# Designing a minibinder for a HEAT repeat domain-containing protein

Target sequence: MSDYQSSFQSITDLIQGTAQSLKSKFDSFTFKLLVNGLKHEDYEAVVTSIEQLAKEKNPMAIPPLFFVYKAHPIVKAREKAWKAIEIIGDKAEVEKLTEGKETEDAVKALIQHYGNFKRN

Starting binder sequence: SERRRERMRAWREMARLIEEGSRLIDMLVEMVESGDLDPRLYARILEAFIRTMERLIRVAKILFEEEEQ

Here is the predicted structure of the unmutated complex.
Amino acid sequence: MSDYQSSFQSITDLIQGTAQSLKSKFDSFTFKLLVNGLKHEDYEAVVTSIEQLAKEKNPMAIPPLFFVYKAHPIVKAREKAWKAIEIIGDKAEVEKLTEGKETEDAVKALIQHYGNFKRN
Amino acid sequence: SERRRERMRAWREMARLIEEGSRLIDMLVEMVESGDLDPRLYARILEAFIRTMERLIRVAKILFEEEEQ
């Protein structure tokens, strides 16, 4: 590869690295906002957050969505959280990981399985 | 109440801004990966993304800082 081609490739790699870093930061920031929305007292805030998390299809949302499914006082919110899990991930895998466990232990198992993607 | 309806509109706006920002950043990544980098278009899309992020940050502050009061 010529010096010109090698130098040009280094510049394009830097530009791509910057864009990818920006995407990673955006995704992390918005994920935190949406998970905080799941904790909100207003039903509409919770539903809006569930719907957007399903659209983003981030598997890291499965543990907090499962908690909503098991613990939210409103039946409709619980139903929407399960539907979001079906959209994002593998329903059978979630059922396997959580079978026979109390809610806290089930969520911990899901975090262990889904929450480690960012380490690499 | 009117305050509750305003908050619900803000939550919907937050979701809209997240979706818009995601589209804009995906466009930036695609332009670089495709090798069809047009610097003027890239700058324009980046500028739109920054404005979207500024709006998102303002909405998020309203939604979460008001709760802390």
């Amino acid at each position: 590869m010529s010096d010109y081609q090698s130098s040009f490739q280094s510049i394009t790699d830097l530009i791509q690295g910057t864009a990818q870093s920006l995407k990673s930061k955006f995704d992390s920031f918005t994920f935190k906002l949406l998970v905080n929305g799941l904790k909100h007292e207003d039903y509409e805030a919770v539903v809006t957050s569930i719907e957007q998390l399903a659209k983003e299809k981030n598997p890291m949302a499965i543990p907090p969505l499962f908690f909503v499914y098991k613990a939210h006082p409103i039946v409709k919110a619980r139903e929407k959280a399960w539907k979001a899990i079906e959209i994002i991930g593998d329903k059978a895998e979630v059922e396997k990981l959580t079978e026979g466990k109390e809610t806290e232990d089930a969520v911990k198992a899901l975090i262990q399985h889904y929450g480690n993607f960012k380490r690499n | 109440s009117e305050r509750r309806r305003e908050r619900m509109r803000a939550w919907r706006e937050m979701a809209r801004l997240i979706e818009e920002g995601s589209r804009l950043i995906d466009m930036l990544v695609e332009m670089v990966e495709s090798g069809d980098l047009d610097p003027r278009l890239y700058a324009r899309i980046l500028e739109a993304f920054i404005r979207t992020m500024e709006r998102l940050i303002r909405v998020a502050k309203i939604l979460f800082e008001e709760e802390e009061q």

## The site

The target is a HEAT repeat domain-containing protein from the Cyanobacteriota/Melainabacteria group. Its mostly helical site runs from Ile15 and Gln16, past Lys23, to a hydrophobic patch of Phe26, Phe29, Leu33 and Leu34. Beyond lie loop residues His40 and Asp42 and a largely polar stretch from Glu44 to Glu56. The binder has 69 residues and meets this surface with two helices.

All structures and effects on binding here are computed from predicted interfaces, and none is measured. Each round swaps binder residues in the parent, the best design so far.

## Helix 1 and its neighbors

Round 1 is Ile18→Gly + Glu33→Leu + Glu67→Leu. Ile18 sits against target Thr30, Leu34 and Gln52, while Glu33 grazes target Gln16 and Gln20, and Glu67 grazes His40. The prediction is a large loss in affinity, and the parent stays. No reliable bound structure emerges. Glycine removes a central side chain and tends to loosen helices, making it a suspect.

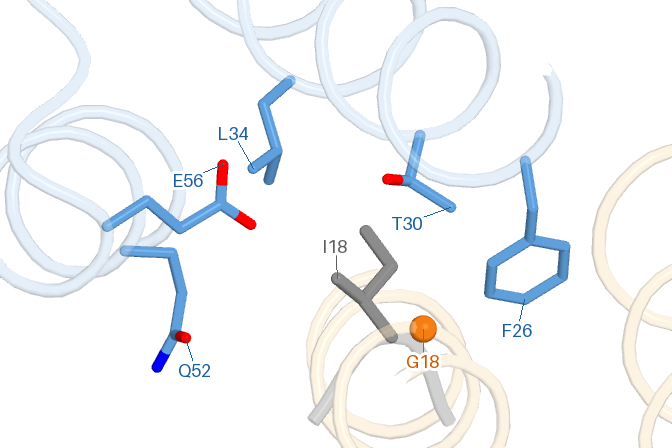
Ile18→Gly beside target Thr30, Leu34 and Gln52, with the old side chain gray, the new one orange and target residues blue. Each close-up shows one of several predicted models, with close polar atoms joined by dashes; the text follows the consensus of the predictions, so the two can differ.

Round 2 is Trp11→Tyr + Val32→Tyr + Leu46→Phe. Trp11 covers target Gly37, His40 and Ala45, Val32 meets Gln16, and Leu46 brushes Leu22. The computed effect is strongly unfavorable, so the set is dropped. Tyr11 loses target Gly37, Phe46 rests on Leu22, and Tyr32 reaches Thr12 and hydrogen-bonds to Asp13. Binder Val29 loses target Lys23, hinting that the added bulk displaces the helix.

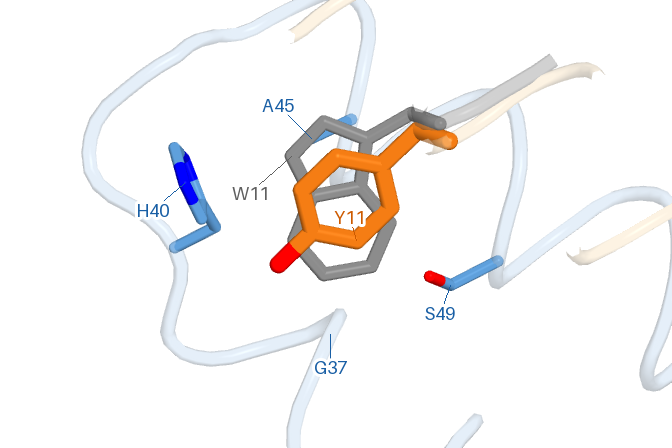
Trp11→Tyr near target Gly37, His40 and Ala45.

Round 3 is Val32→Ala alone, again beside target Gln16. The modelled interaction gains strength, and this variant becomes the parent. Ala32 touches target Ile15 as well as Gln16, and its backbone hydrogen-bonds to Gln16. A small, helix-favoring residue probably permits a closer approach.

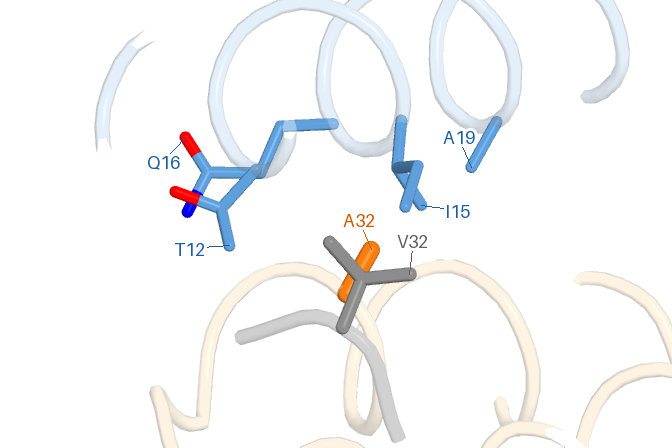
Val32→Ala near target Ile15 and Gln16.

Round 4 is Leu28→Ala + Val29→Leu + Ile57→Leu. Leu28 skims target Ala19, Val29 lies against Ala19 and Lys23, and Ile57, on helix 2, meets Phe29. The predicted effect is unfavorable, and the parent stands. Ala28 loses contact, Leu29 adds target Gln20, and Leu57 keeps Phe29. Hydrogen bonds from binder Ser22 to target Glu56 and binder Glu33 to target Gln20 disappear, perhaps because the longer Leu29 shifts the helix.

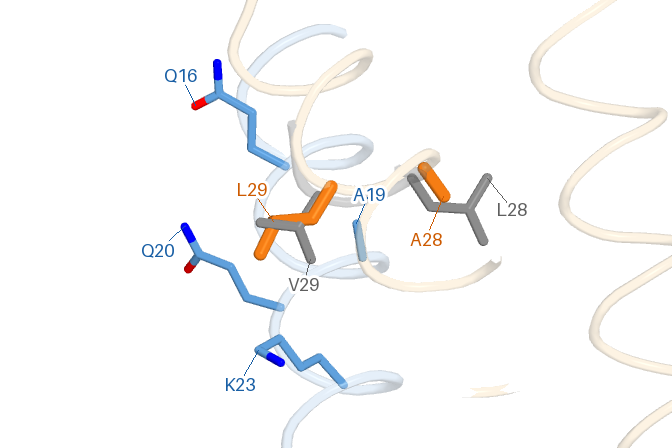
Val29→Leu and Leu28→Ala near target Ala19, Gln20 and Lys23.

## Around target Gln52

Round 5 is Ala15→Glu, where the alanine touches target Gln52. The swap is expected to hurt binding and is not kept. Glu15 reaches target Thr48 and hydrogen-bonds to Gln52, as binder Glu19 now does too. However, binder Ile18 loses target Gln52, and binder Ser22 loses its bond to target Glu56. The new bonds seem to displace more useful contacts.

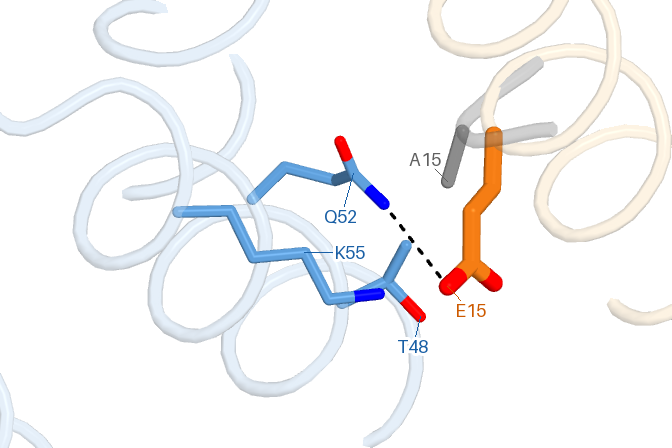
Ala15→Glu near target Thr48, Gln52 and Lys55.

Round 6 is Glu19→Tyr, replacing the salt-bridge partner of target Lys55. Relative to the parent, it is predicted to bind worse and is set aside. Tyr19 only grazes target Gln52, so the bulky ring apparently gives up a polar contact and supplies nothing in return.

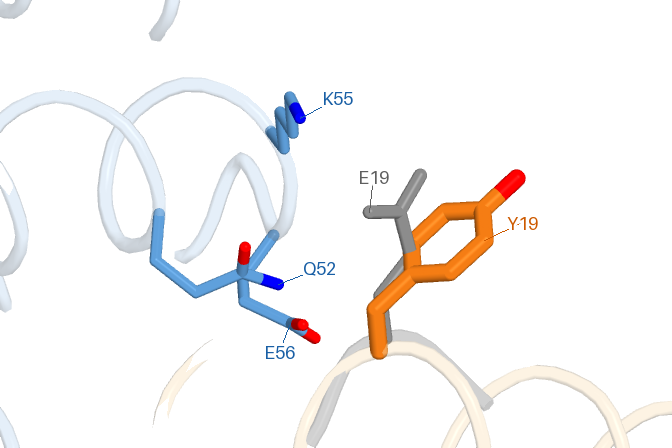
Glu19→Tyr near target Gln52, Lys55 and Glu56.

## The hydrophobic patch and its rim

Round 7 is Ile25→Phe + Glu33→Lys + Phe64→Tyr. Ile25 rests against target Leu22 and Lys23, Glu33 hydrogen-bonds to Gln20, and Phe64 covers Leu33 and Asn36. The likely result is a large loss in predicted affinity, so the parent stays. The binder has no dependable placement, leaving crowding, charge reversal and the added hydroxyl all as possible causes.

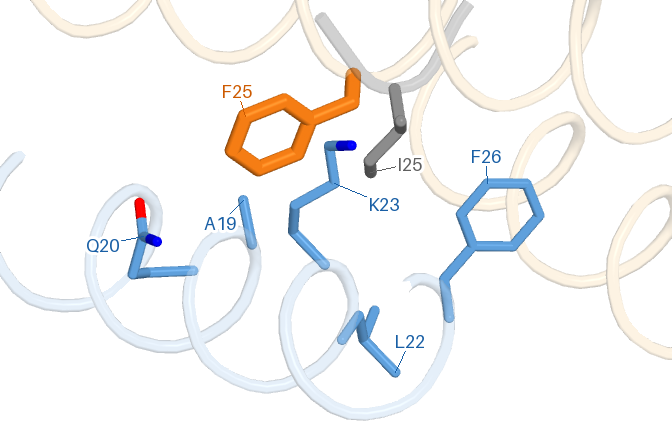
Ile25→Phe near target Leu22, Lys23 and Phe26.

Round 8 is Phe49→Ile, on helix 2, where the ring contacts target Phe26. The modelled effect is strongly unfavorable, and Phe49 is retained. Ile49 touches target Leu22 instead, while binder Ile25 picks up Phe26. Hydrophobicity alone seems insufficient here: a short, branched side chain cannot reproduce the contact between two rings.

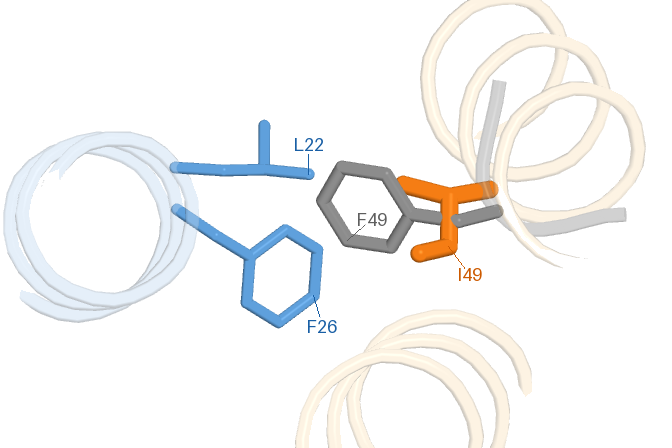
Phe49→Ile near target Leu22 and Phe26.

Round 9 is Arg4→Gln + Glu19→Ser + Asp26→Asn. Arg4 brushes target Asp42, while Glu19 and Asp26 form salt bridges with target Lys55 and Lys23. The predicted interaction strengthens, and all three swaps enter the parent. Gln4 makes no lasting contact, Ser19 hydrogen-bonds to target Gln52, and Asn26 hydrogen-bonds to Lys23. Binder Ile18 also gains target Glu56. Compact neutral groups may fit this rim better, though no swap can be credited individually.

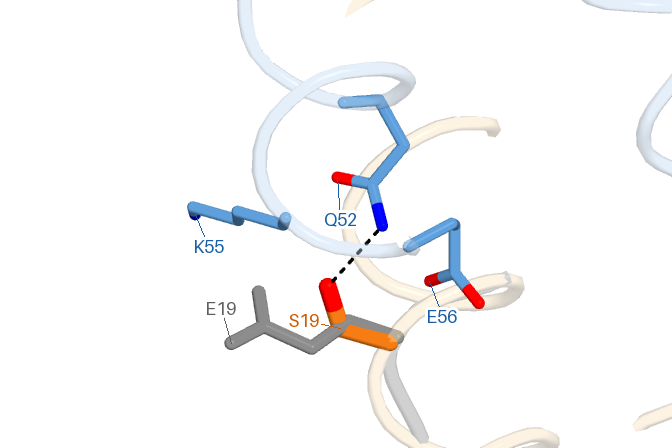
Glu19→Ser near target Gln52, Lys55 and Glu56.

## Along the length of the site

Round 10 is Arg7→Trp + Leu28→Ser + Val29→Asn. Arg7 hydrogen-bonds to target His40 and pairs with Asp42, Leu28 skims Ala19, and Val29 contacts Ala19 and Lys23. The computed effect is very unfavorable, and nothing carries forward. Trp7 lies against target His40 and Ala45 without the polar bonds, Ser28 and Asn29 make only glancing contact, and binder Asn26 loses its bond to target Lys23. Both ends of helix 1 probably lose grip.

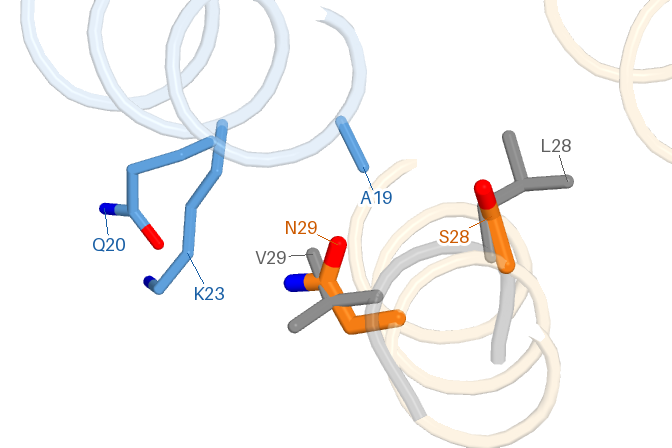
Val29→Asn and Leu28→Ser near target Ala19, Gln20 and Lys23.

Round 11 is Ile18→Thr + Ile25→Asn + Ala60→Trp. Ile18 spans target Thr30, Leu34, Gln52 and Glu56, Ile25 spans Leu22, Lys23 and Phe26, and Ala60 faces Leu33. The set is predicted to hurt binding badly and is discarded. No trustworthy complex forms in the model. Polar groups in hydrophobic positions could explain this, as could a large ring in an alanine's space.

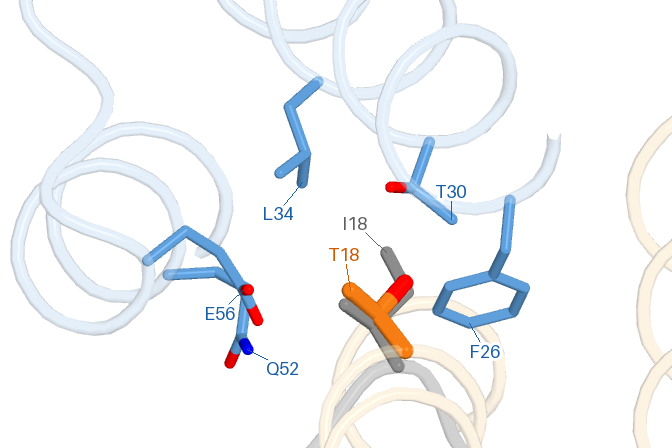
Ile18→Thr near target Thr30, Leu34, Gln52 and Glu56.

Round 12 is Tyr42→Phe, on helix 2 against target Ile15. It is expected to bind about as well as the parent, which stays. Phe42 keeps the same contact, suggesting that the hydroxyl contributes little.

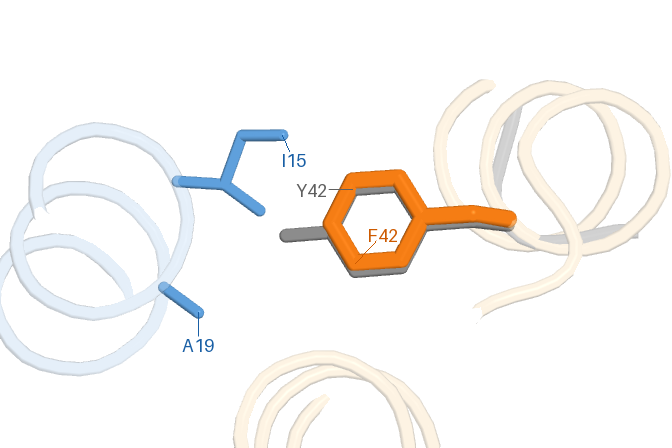
Tyr42→Phe near target Ile15 and Ala19.

Round 13 is Val29→Asp, where the valine meets target Ala19 and Lys23. The prediction is a loss in affinity, so valine remains. Asp29 merely brushes target Ala19 and Gln20 and forms no salt bridge with Lys23. This spot seems to suit a compact nonpolar group, despite the nearby positive charge.

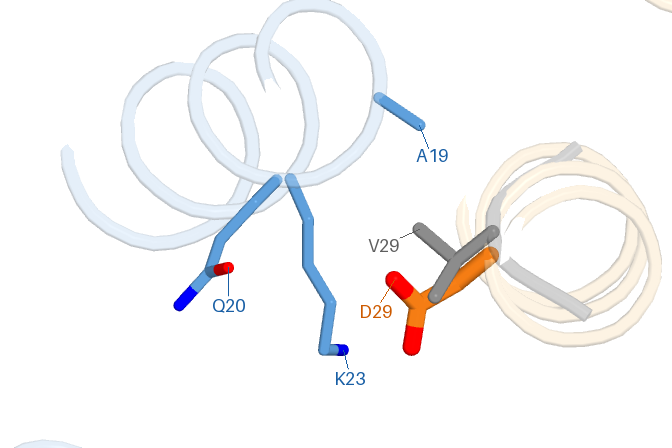
Val29→Asp near target Ala19, Gln20 and Lys23.

Round 14 is Ile18→Leu + Ile25→Val + Leu37→Lys. The isoleucines hold the contacts described in round 11, and Leu37, in the binder's loop, has no stable partner on the target. The modelled effect is strongly unfavorable, leaving the parent unchanged. Leu18 loses target Gln52 and Glu56, Val25 loses Phe26, and Lys37 finds no partner. Binder Trp11 gains target Thr48, but binder Ser19 and Ser22 lose their hydrogen bonds, and binder Leu56 loses target Leu33. Isoleucine's exact shape may matter at either position or both.

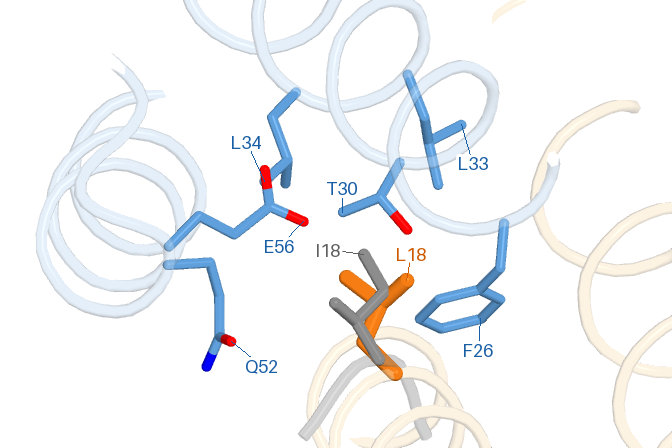
Ile18→Leu near target Thr30, Leu34, Gln52 and Glu56.

Round 15 is Met8→His + Trp11→Phe + Asn26→Val. Met8 touches target Glu44, Trp11 covers Gly37, His40 and Ala45, and Asn26 bonds to Lys23. The computed interaction keeps roughly the parent's strength, and the set is not adopted. His8 keeps target Glu44 and hydrogen-bonds to Asp42, Phe11 loses Gly37, and Val26 only skims Lys23. Binder Arg12 loses its salt bridge with target Glu44. Gains and losses may cancel, or these contacts may matter little.

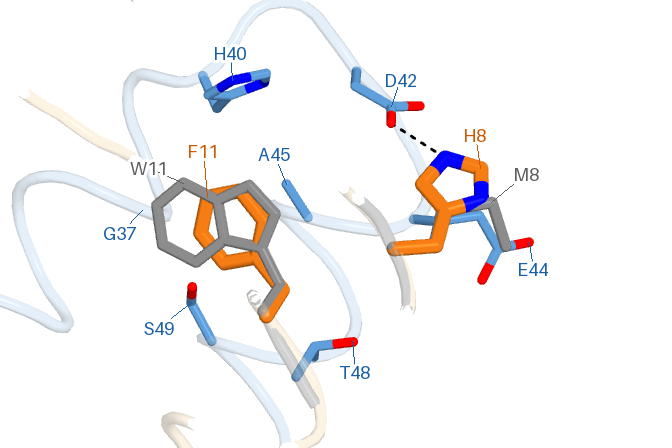
Trp11→Phe and Met8→His near target His40, Asp42, Glu44 and Ala45.

## Helix 2

Round 16 is Leu41→Arg + Tyr42→Trp + Met53→Phe. Leu41 has no persistent target contact, Tyr42 meets target Ile15, and Met53 lies against target Phe26 and Phe29. The predicted effect is favorable, and this becomes the parent. Arg41 stays clear of the target, Trp42 and Phe53 keep their predecessors' partners, and binder Leu56 gains target Phe26. Broader rings plausibly cover these hydrophobic surfaces better, but the swaps are not tested separately.

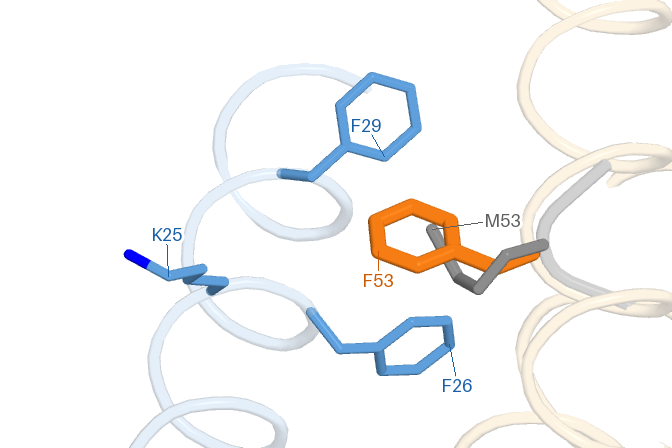
Met53→Phe near target Phe26 and Phe29.

Round 17 is Leu56→Ile, where the leucine contacts target Phe26, Phe29 and Leu33. The swap is modelled as roughly neutral for binding, so leucine stays. Ile56 keeps both rings but loses target Leu33. Binder Ala15 gains target Gln52, while binder Phe64 loses target Gly37. The position appears to tolerate either shape.

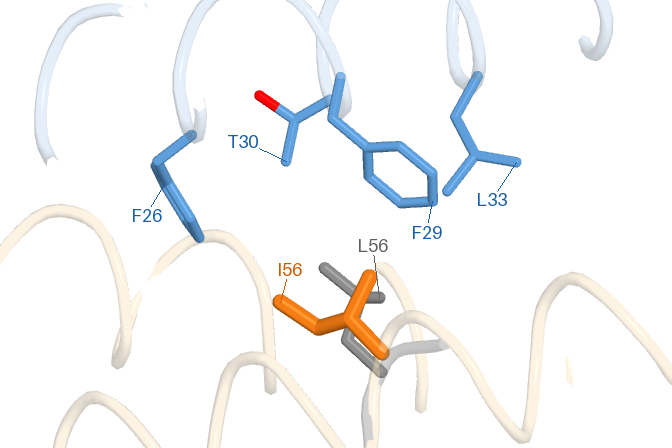
Leu56→Ile near target Phe26, Phe29 and Leu33.

## What the target wants

The best design comes from round 16 and carries Arg4→Gln + Glu19→Ser + Asp26→Asn + Val32→Ala + Leu41→Arg + Tyr42→Trp + Met53→Phe. It is predicted to bind far better than the starting binder, with a confidently modelled interface.

Final binder sequence: SERQRERMRAWREMARLISEGSRLINMLVEMAESGDLDPRRWARILEAFIRTFERLIRVAKILFEEEEQ

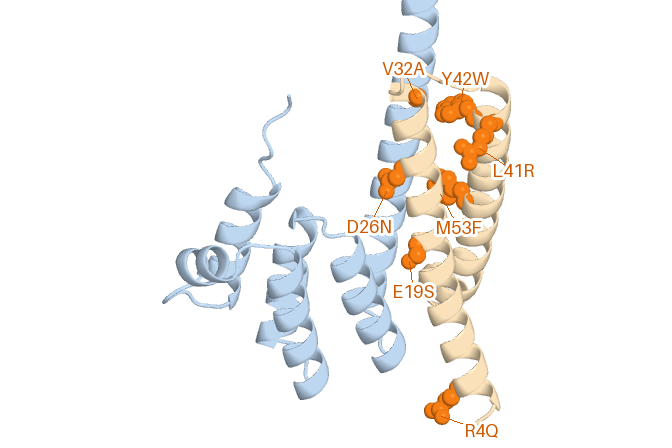
The final complex, with the target pale blue, the binder pale orange and side chains that differ from the start as orange spheres.

The predictions favor a closely fitted hydrophobic center. Binder Phe49 against target Phe26 has the clearest support, joined over the patch by binder Phe53, leucine or isoleucine at 56, Ile57, Ala60 and Phe64. Binder Ile18 and Ile25 look worth preserving, although every loss involving them includes other swaps.

Toward target Ile15, Gln16 and Ala19, the predictions favor alanine at binder position 32, valine at 29 and an aromatic ring at 42. On the polar rim, the best design bonds binder Ser19, Ser22, Asn26 and Glu33 to target Gln52, Glu56, Lys23 and Gln20, respectively. Binder Arg7 and Arg12 pair with target Asp42 and Glu44, while the original salt bridges to the target's lysines appear dispensable.

The predictions argue against glutamate at binder position 15, tyrosine at 19, aspartate at 29 and isoleucine at 49, and more broadly against adding a contact at the expense of the surrounding fit.